# Mutating a nanobody against a TraR/DksA family regulator

The target is a TraR/DksA family transcriptional regulator from Aeromicrobium terrae, possibly one domain of it: MTTLDTEEKWSDEELSSIREGLSDMAATLRAELVGVDADMTAVLGDQCNDDIDWADKQVGLITDTFRADNTRAVLEQTEHVIDRLDAGLYGICEQCGRTIPRARMQAFPRATCCIGCLS

The starting nanobody, numbered sequentially rather than by an antibody scheme: DVQLVESGGGLVQAGGSLGLSCAASGTSISDASMGWYRQAPGKQREMVATSNYLGITYYADSAKGRFTISRDNAKNTVYLQMNSLKPEDTAVYYCNYERYDDDDYYDDYWGQGTQVTVSS

The two are predicted to dock like this:
């Protein structure tokens, strides 16, 4: 009767596969953050008396801080889209409320906004 | 400078198999959606298979059950194994790289293509 209402709905099988992939990514990112925290703790606890050694430790700390910040940002995005998926909102633009094109969600499963709402 | 270089194309008889590869340089594929597209003479370019950064794959109906996309992030390479080839699969096959972050930056790169010819 209303076949015009069958649109870009994600099947339960598709959503389960996407959620599993997002959960695996989140677990990987959490493990990366644990490793970065451990490296930073070891560096901060290792005192050096050499100016060259101290400068090398400073570069390593700056690099680790940038890596950790990026990893946290991606983890937050991943957890955010998992929350939206669990709320039945996967593929719905959180700014305008319209359906995000299926091809965009297939390519970028962390997307929560359509291209037109990004700025 | 991002480059995608396809290889593995050639002439094959119907029912045969070919393996395509696409080596990326100048960027990492780990955060990208990678894909294989094809264009036959007089037709528009069409999707064949994609693999996103979660490792989830999608196939055109014409490719399901015969073609397999895979990726090796350590080698920065994506593959397309094509089995049970038909003359209708004759086309130039293109590798595609897409990356999109939350800051509106969009990267979309294409290889030069590799010819696949399936004779009957």
């Amino acid at each position: 009767m209303t076949t015009l209402d069958t649109e870009e709905k994600w099947s339960d099988e598709e959503l389960s596969s996407i959620r599993e992939g997002l959960s695996d990514m989140a677990a990987t990112l959490r493990a990366e953050l644990v490793g970065v925290d451990a490296d930073m703790t070891a560096v901060l606890g290792d005192q050096c008396n050499d100016d060259i050694d101290w400068a090398d430790k400073q570069v390593g700390l700056i690099t680790d801080t940038f890596r950790a910040d990026n990893t946290r940002a991606v983890l937050e995005q991943t957890e955010h889209v998992i929350d939206r998926l669990d709320a039945g909102l996967y593929g719905i633009c959180e700014q305008c409320g319209r359906t995000i094109p299926r091809a965009r969600m297939q390519a970028f499963p962390r997307a929560t906004c359509c291209i037109g709402c990004l700025s | 400078d991002v480059q995608l270089v396809e290889s593995g194309g050639g002439l094959v008889q119907a029912g045969g198999s070919l393996g395509l590869s696409c080596a990326a340089s100048g960027t990492s594929i780990s955060d990208a959606s990678m894909g294989w597209y094809r264009q036959a003479p007089g037709k528009q370019r069409e999707m064949v298979a994609t693999s996103n950064y979660l490792g989830i794959t999608y196939y055109a109906d014409s490719a399901k059950g015969r073609f397999t996309i895979s990726r090796d992030n350590a080698k920065n390479t994506v593959y397309l194994q094509m089995n049970s080839l038909k003359p209708e699969d004759t086309a130039v096959y293109y590798c595609n790289y897409e990356r999109y972050d939350d800051d509106d930056y969009y990267d979309d790169y294409w290889g030069q293509g590799t010819q696949v010819t399936v004779s009957s």

Nothing here was measured in a lab; every structure and every effect on binding is a model's prediction.

Trial 1. The mutation D102N removes the charge from a CDR3 aspartate that hydrogen-bonds to the target's Q77. Predicted binding is preserved in this mutant. The asparagine finds no lasting partner, while the binder's Y53 picks up the target's M25. The bond to Q77 therefore seems dispensable here. With nothing gained overall, the starting sequence remains the working design.

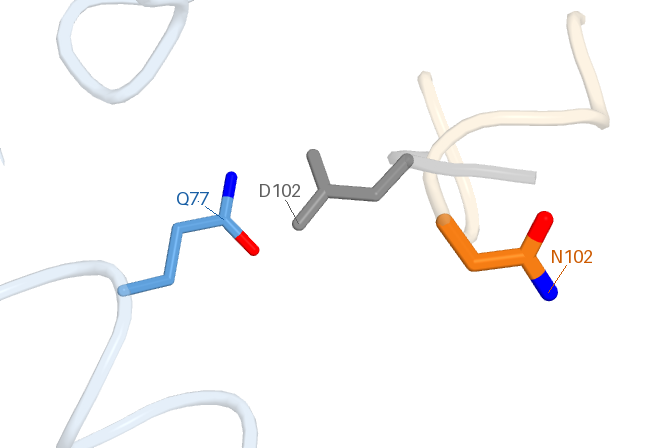
D102N beside the target's Q77, with the old side chain in gray, the new one in orange and target residues in blue. Here and below, any dashes link polar atoms that lie close in one sampled model; the text follows the consensus of the predictions, so the two can differ.

Trial 2. Next comes Y53E+Y58F+D104G. In CDR2, Y53 lies against the target's F108, P109 and R110 and hydrogen-bonds to the R110 backbone, while Y58 rests on its Q106. In CDR3, D104 touches the target's L118 and bonds to the backbone of S119. This form of the binder is predicted to grip far less tightly. The model cannot place it reliably, so there are no new contacts to read and no way yet to divide the blame.

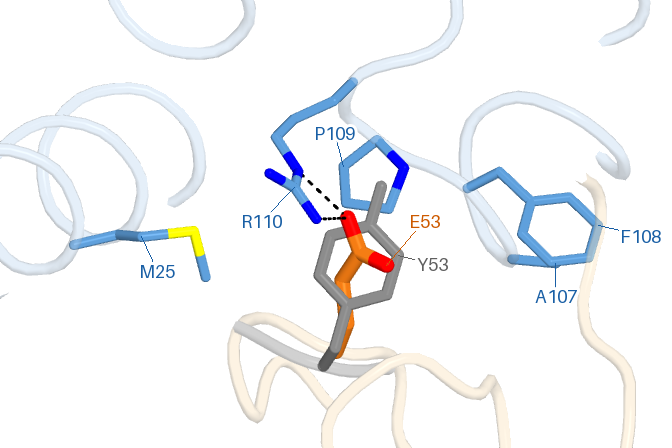
Y53E with the target's M25 and A107 through R110.

Trial 3. Y53E alone puts an acid in place of the ring that covers the target's F108, P109 and R110. The model expects binding to fall. The glutamate forms a salt bridge with R110 and touches M25 and P109, but loses F108 and the backbone hydrogen bond. In this setting, the charge pair apparently does not repay what the tyrosine supplied.

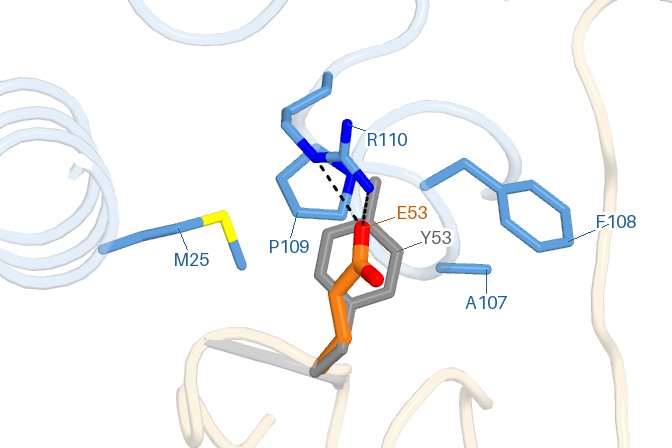
Y53E shown with M25, F108, P109 and R110 of the target.

Trial 4. Y58F takes only the hydroxyl from the tyrosine resting on the target's Q106. The predicted verdict is a large impairment. Phenylalanine still lies against Q106, so the contacts do not explain the drop. The hydroxyl may have a polar role that they miss, and its removal could account for much of the loss in trial 2.

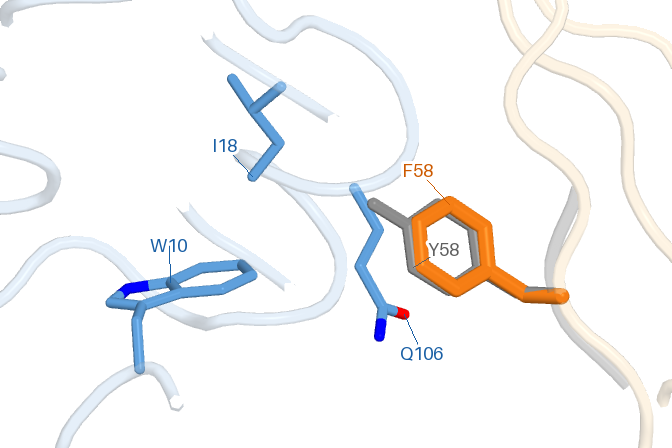
Y58F near the target's W10, I18 and Q106.

Trial 5. S33V+L54V+Y58F changes the CDR1 serine against the target's A107, the CDR2 leucine nestled among its G21, L22, M25 and P109, and the tyrosine on its Q106. Applied to this binder, the set is predicted to be highly detrimental. No dependable binding arrangement emerges. Since Y58F is so costly by itself, we learn little about either valine.

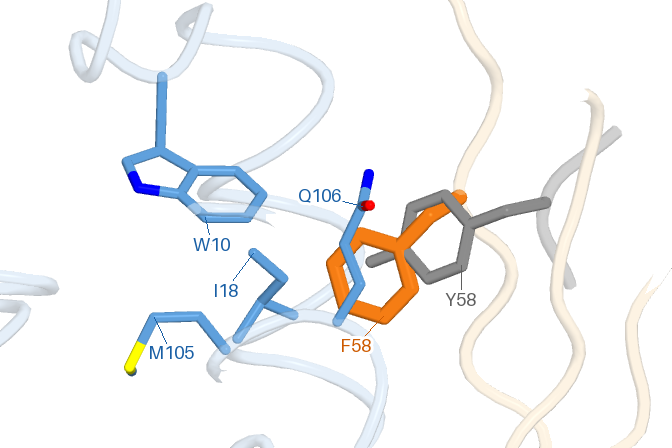
Y58F with the target's W10, I18, M105 and Q106.

Trial 6. R99Y replaces a CDR3 arginine that only grazes the target's F108. With this mutation, binding is likely to be poorer. The tyrosine makes the same glancing contact, which leaves the loss unexplained, though an effect on the shape of CDR3 is possible. The starting sequence is still the working design.

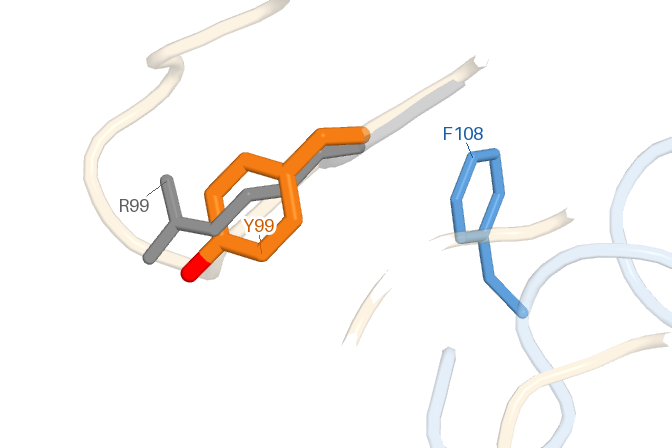
R99Y beside the target's F108.

Trial 7. Y53D+E98Q+R99V alters the tyrosine on the target's F108 to R110 stretch, a CDR3 glutamate against F108, and the arginine that brushes F108. Predicted binding is roughly preserved. D53 pairs with the target's R110, while Q98 and V99 make only faint contact. The binder's Y58 gains the target's W10, and its Y105 and Y106 reach I115, but N52 loses the target's A107 and Y100 loses its R104. Gains and losses may simply cancel, and the mutations are not kept.

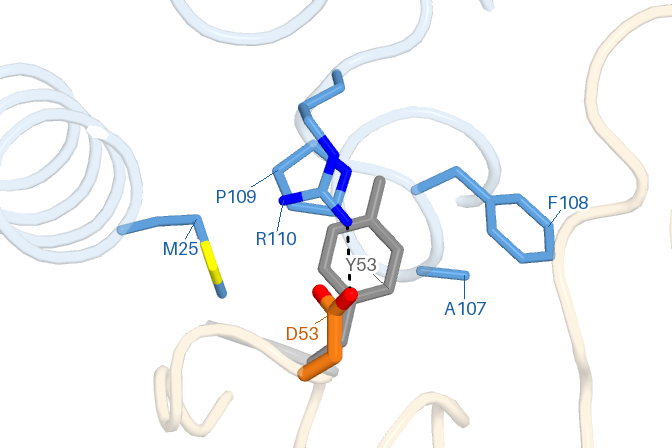
Y53D with the target's M25 and A107 through R110.

Trial 8. Y53E+R99Y+D102N combines mutations already seen singly, replacing the tyrosine on the target's F108 to R110 stretch, the arginine skimming F108 and the aspartate bonded to Q77. This form is predicted to grip more tightly, and it becomes the working design. E53 bridges to the target's R110 and touches M25 and P109, Y99 has no stable contact, and N102 just brushes Q77 and R110. The binder's Y100 trades the target's R104 for A107, its N52 loses A107, and its Y106 leaves F108.

None of these mutations helped alone, so the gain belongs to the combination. One possibility is that removing the acid at 102 makes a new acid near the target's R110 more favorable, but the contacts do not settle it.

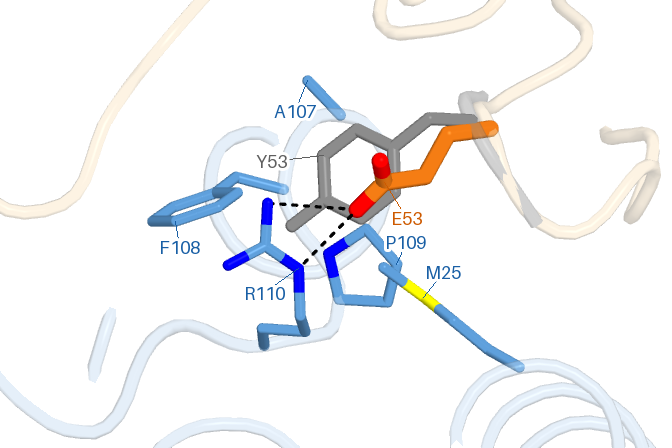
Y53E alongside M25, F108, P109 and R110 of the target.

Trial 9. E53Q keeps the length of the glutamate, which touches the target's M25 and P109 and pairs with R110, but removes its charge. The model expects binding to fall. Glutamine gives up those contacts and hydrogen-bonds to the backbone of the target's A107 instead. The binder's Y100 and N102 gain I115 and F108, respectively, without making up the difference. This suggests that the salt bridge matters in the working design.

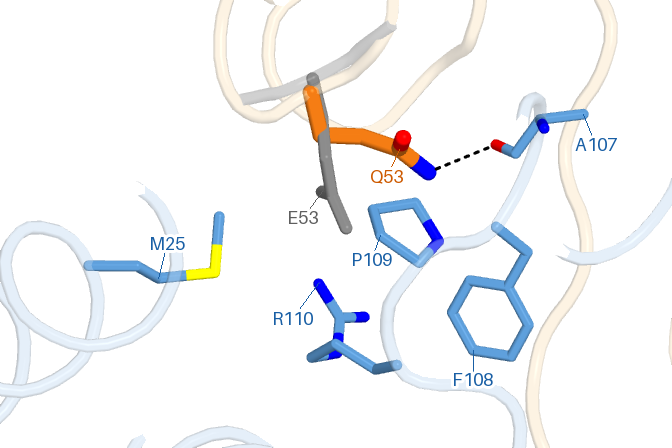
E53Q with the target's M25 and A107 through R110.

Trial 10. Y58H+Y100D+N102D replaces the tyrosine now touching the target's W10 and Q106, the CDR3 tyrosine on its A107 and F108, and the asparagine close to Q77 and R110. The computed verdict is a severe impairment. Both aspartates form salt bridges with the target's R104, D102 bonds to Q77, and D100 keeps F108, but H58 retains only Q106. The new charge pairs probably cannot replace the lost tyrosines, although no single mutation can be blamed.

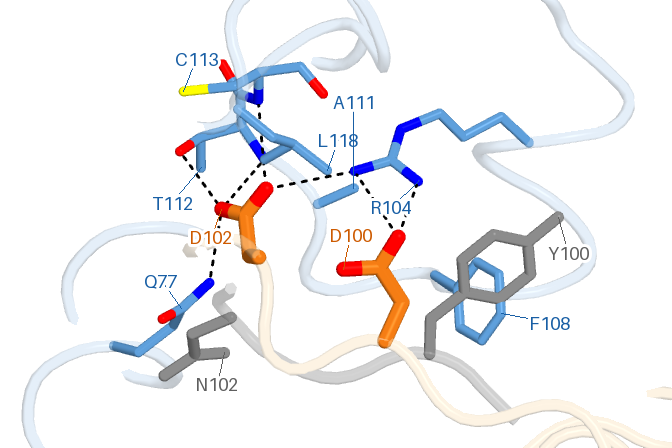
Y100D and N102D among the target's Q77, R104, F108 and L118.

Trial 11. D104G strips the side chain from a CDR3 aspartate that by now makes only slight contact with the target's L118. The mutation is predicted to be beneficial, and it joins the working design. Glycine itself just skims the target's I115 and L118, but the binder's Y100 gains R104 and I115, and its E98 gains A107. Added flexibility, or one less charge in a very acidic loop, may let CDR3 settle closer. This same mutation was part of trial 2, a reminder that a poor combination can contain a useful change.

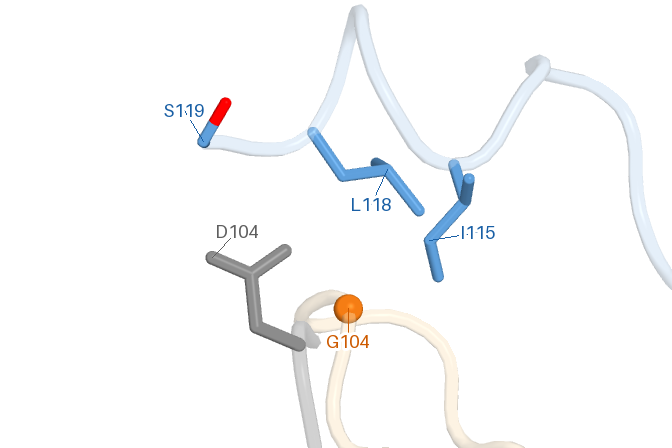
D104G near the target's I115, L118 and S119.

Trial 12. E53W+N102D+D103Y changes the glutamate touching the target's P109 and R110, the asparagine now hydrogen-bonded to Q77, and a CDR3 aspartate that grazes L118. Binding is likely to be much poorer. W53 lies against the target's M25 and R110 with no salt bridge, D102 only brushes A73 and Q77, and Y103 finds no regular partner. The binder's Y58 also loses W10, and its E98 loses A107. Trading specific polar contacts for bulk may be the problem.

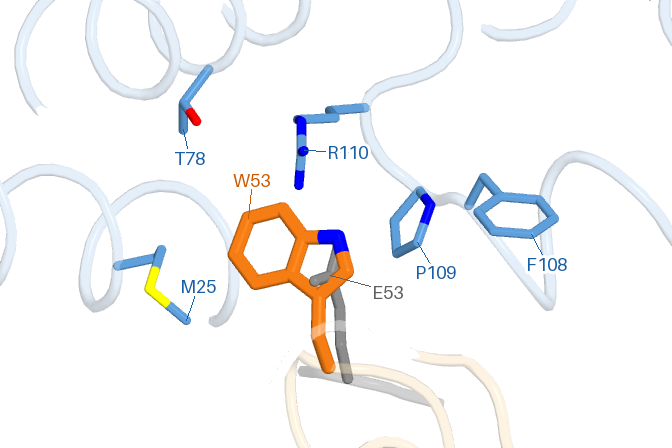
E53W with the target's M25, T78 and F108 through R110.

Trial 13. E53W alone replaces the glutamate that sits on the target's P109 and pairs with R110. Predicted binding is greatly diminished, so this mutation could explain trial 12 by itself. Tryptophan reaches the target's M25, V74 and R110, but the salt bridge and P109 contact go, and again Y58 loses W10 and E98 loses A107. The starting design accommodated tyrosine here, so the likely trouble is an even larger ring shifting the binder, on top of the lost charge.

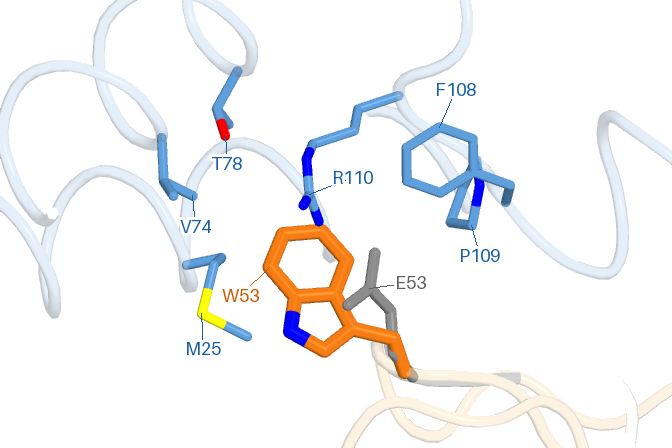
E53W among the target's M25, V74, T78 and F108 through R110.

Trial 14. N52D puts a charge on the CDR2 asparagine that hydrogen-bonds to the backbone of the target's Q106 and touches P109. This form is expected to grip far less tightly, and the model finds no trustworthy placement for it. Asparagine can donate a hydrogen bond, whereas aspartate normally only accepts. If the partner is the backbone carbonyl, the swap would turn a bond into a repulsion.

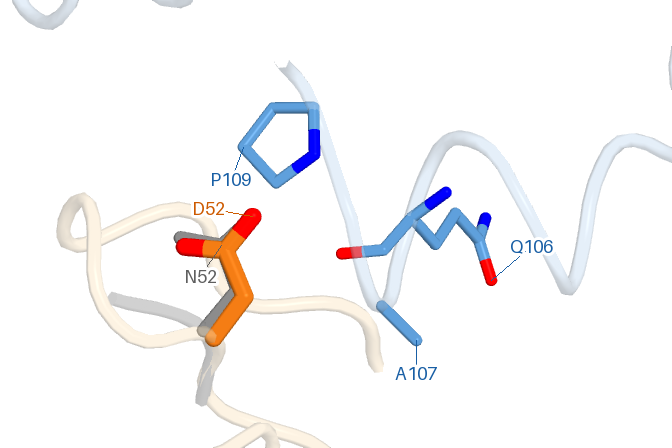
N52D, laid onto the earlier design's pose, with the target's Q106, A107 and P109.

Trial 15. L54G removes the leucine side chain lodged between the target's helical G21, L22 and M25 and its loop residue P109. The model expects binding to fall sharply and cannot dock the mutant with confidence. Glycine would leave this greasy hollow empty and loosen CDR2, so the leucine is probably a hydrophobic anchor.

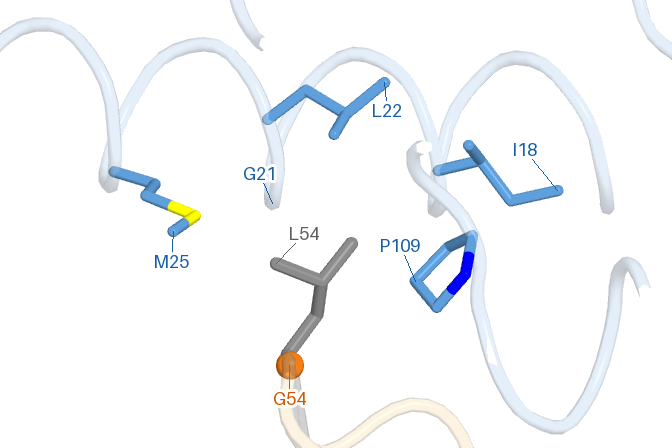
L54G, laid onto the earlier design's pose, with the target's I18, G21, L22, M25 and P109.

Trial 16. E53Y+I56Y+Y58H reworks CDR2 at the glutamate paired with the target's R110, the isoleucine against its I18, and the tyrosine on its W10 and Q106. The predicted verdict is a major impairment, with no convincing bound position. Losing the salt bridge, crowding I18 and altering Y58 are all plausible causes, and this trial cannot separate them.

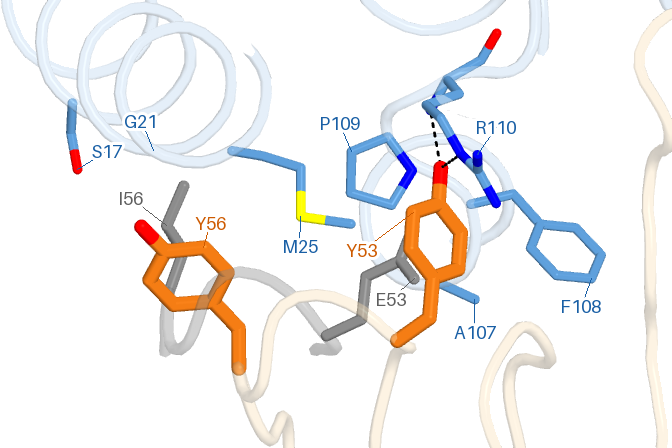
E53Y and I56Y with the target's S17, G21, M25 and A107 through R110.

Trial 17. S33Y puts a large ring in place of the small serine against the target's A107. It is predicted to be detrimental. The tyrosine touches the target's Q106 as well as A107, and the binder's I56 gains S17. However, Y58 loses the target's W10, E98 its A107 and Y100 its R104. The extra bulk seems to push other parts of the binder out of place.

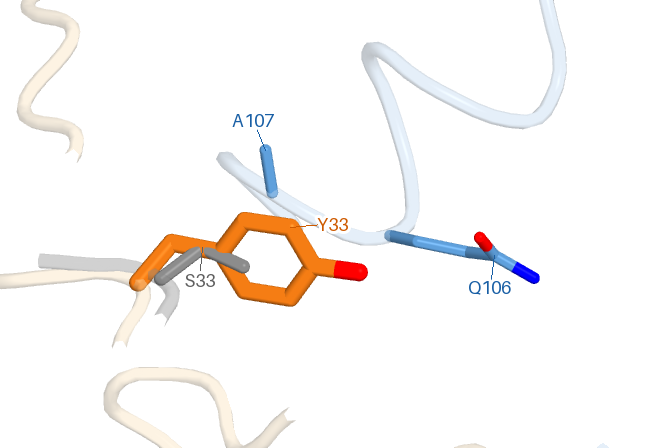
S33Y beside the target's Q106 and A107.

Trial 18. S33R+L54I+Y100R changes the serine on the target's A107, the leucine in the hollow by M25, and the tyrosine spanning its R104, A107, F108 and I115. Binding is likely to be poorer. R33 still meets A107, and I54 keeps the leucine's contacts while adding I18. R100 holds only F108 and sits near the target's positive R104, and the binder loses its Y58 contact with W10, its E98 contact with A107 and its N102 bond to Q77. Charge repulsion and crowding at 33 are reasonable suspects, though neither is isolated.

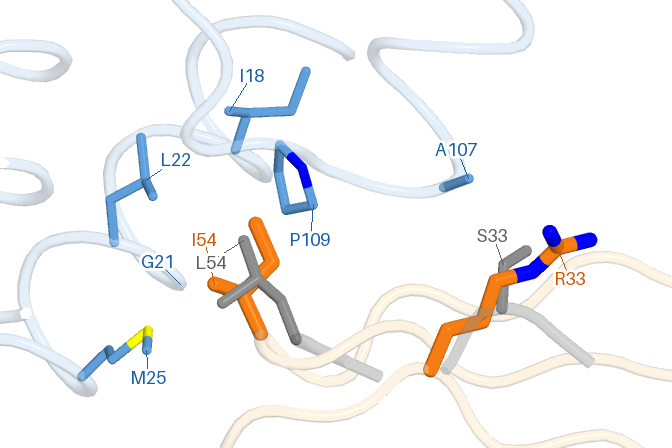
L54I and S33R with the target's I18, G21, L22, M25, A107 and P109.

The best design overall is the one from trial 11, carrying Y53E+R99Y+D102N+D104G. It is predicted to bind far better than the start, and the model is confident of its interface.

Its sequence: DVQLVESGGGLVQAGGSLGLSCAASGTSISDASMGWYRQAPGKQREMVATSNELGITYYADSAKGRFTISRDNAKNTVYLQMNSLKPEDTAVYYCNYEYYDNDGYYDDYWGQGTQVTVSS

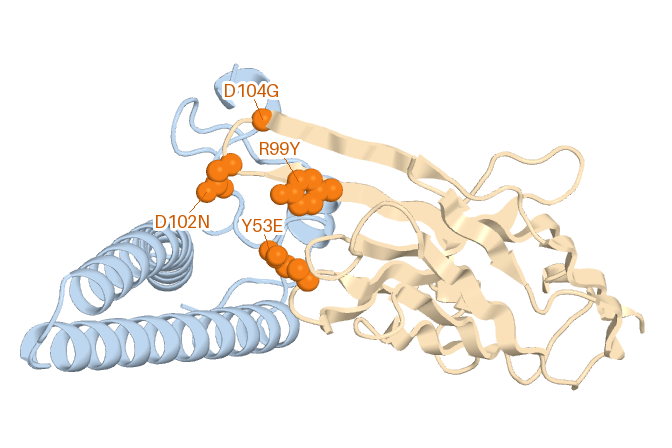
The final complex, with the target in pale blue, the binder in pale orange and side chains that differ from the start as orange spheres.

What does this target want from a binder? The predictions favor a close fit around its Q106 to R110 loop and the neighboring helix, with CDR2 carrying much of the interface. They favor a hydrogen-bond donor at binder position 52 for the Q106 backbone, a hydrophobic side chain such as leucine at 54 for the hollow by M25, and tyrosine, hydroxyl included, at 58 against W10 and Q106. Isoleucine at 56 covers the target's I18, though it was never varied alone. Glutamate at 53 suits the target's R110, but comes out ahead only in company with Y99 and N102.

Elsewhere on the binder, the predictions favor a small residue at 33 against the target's A107, glycine at 104, and tyrosine at 100 across the target's R104, A107, F108 and I115. They argue against an acid at 52, tryptophan at 53, glycine at 54, phenylalanine at 58, bulk at 33 and, less certainly, either charge at 100. A new salt bridge or a wider contact is often not enough here, so each mutation is best judged together with what happens to its neighbors.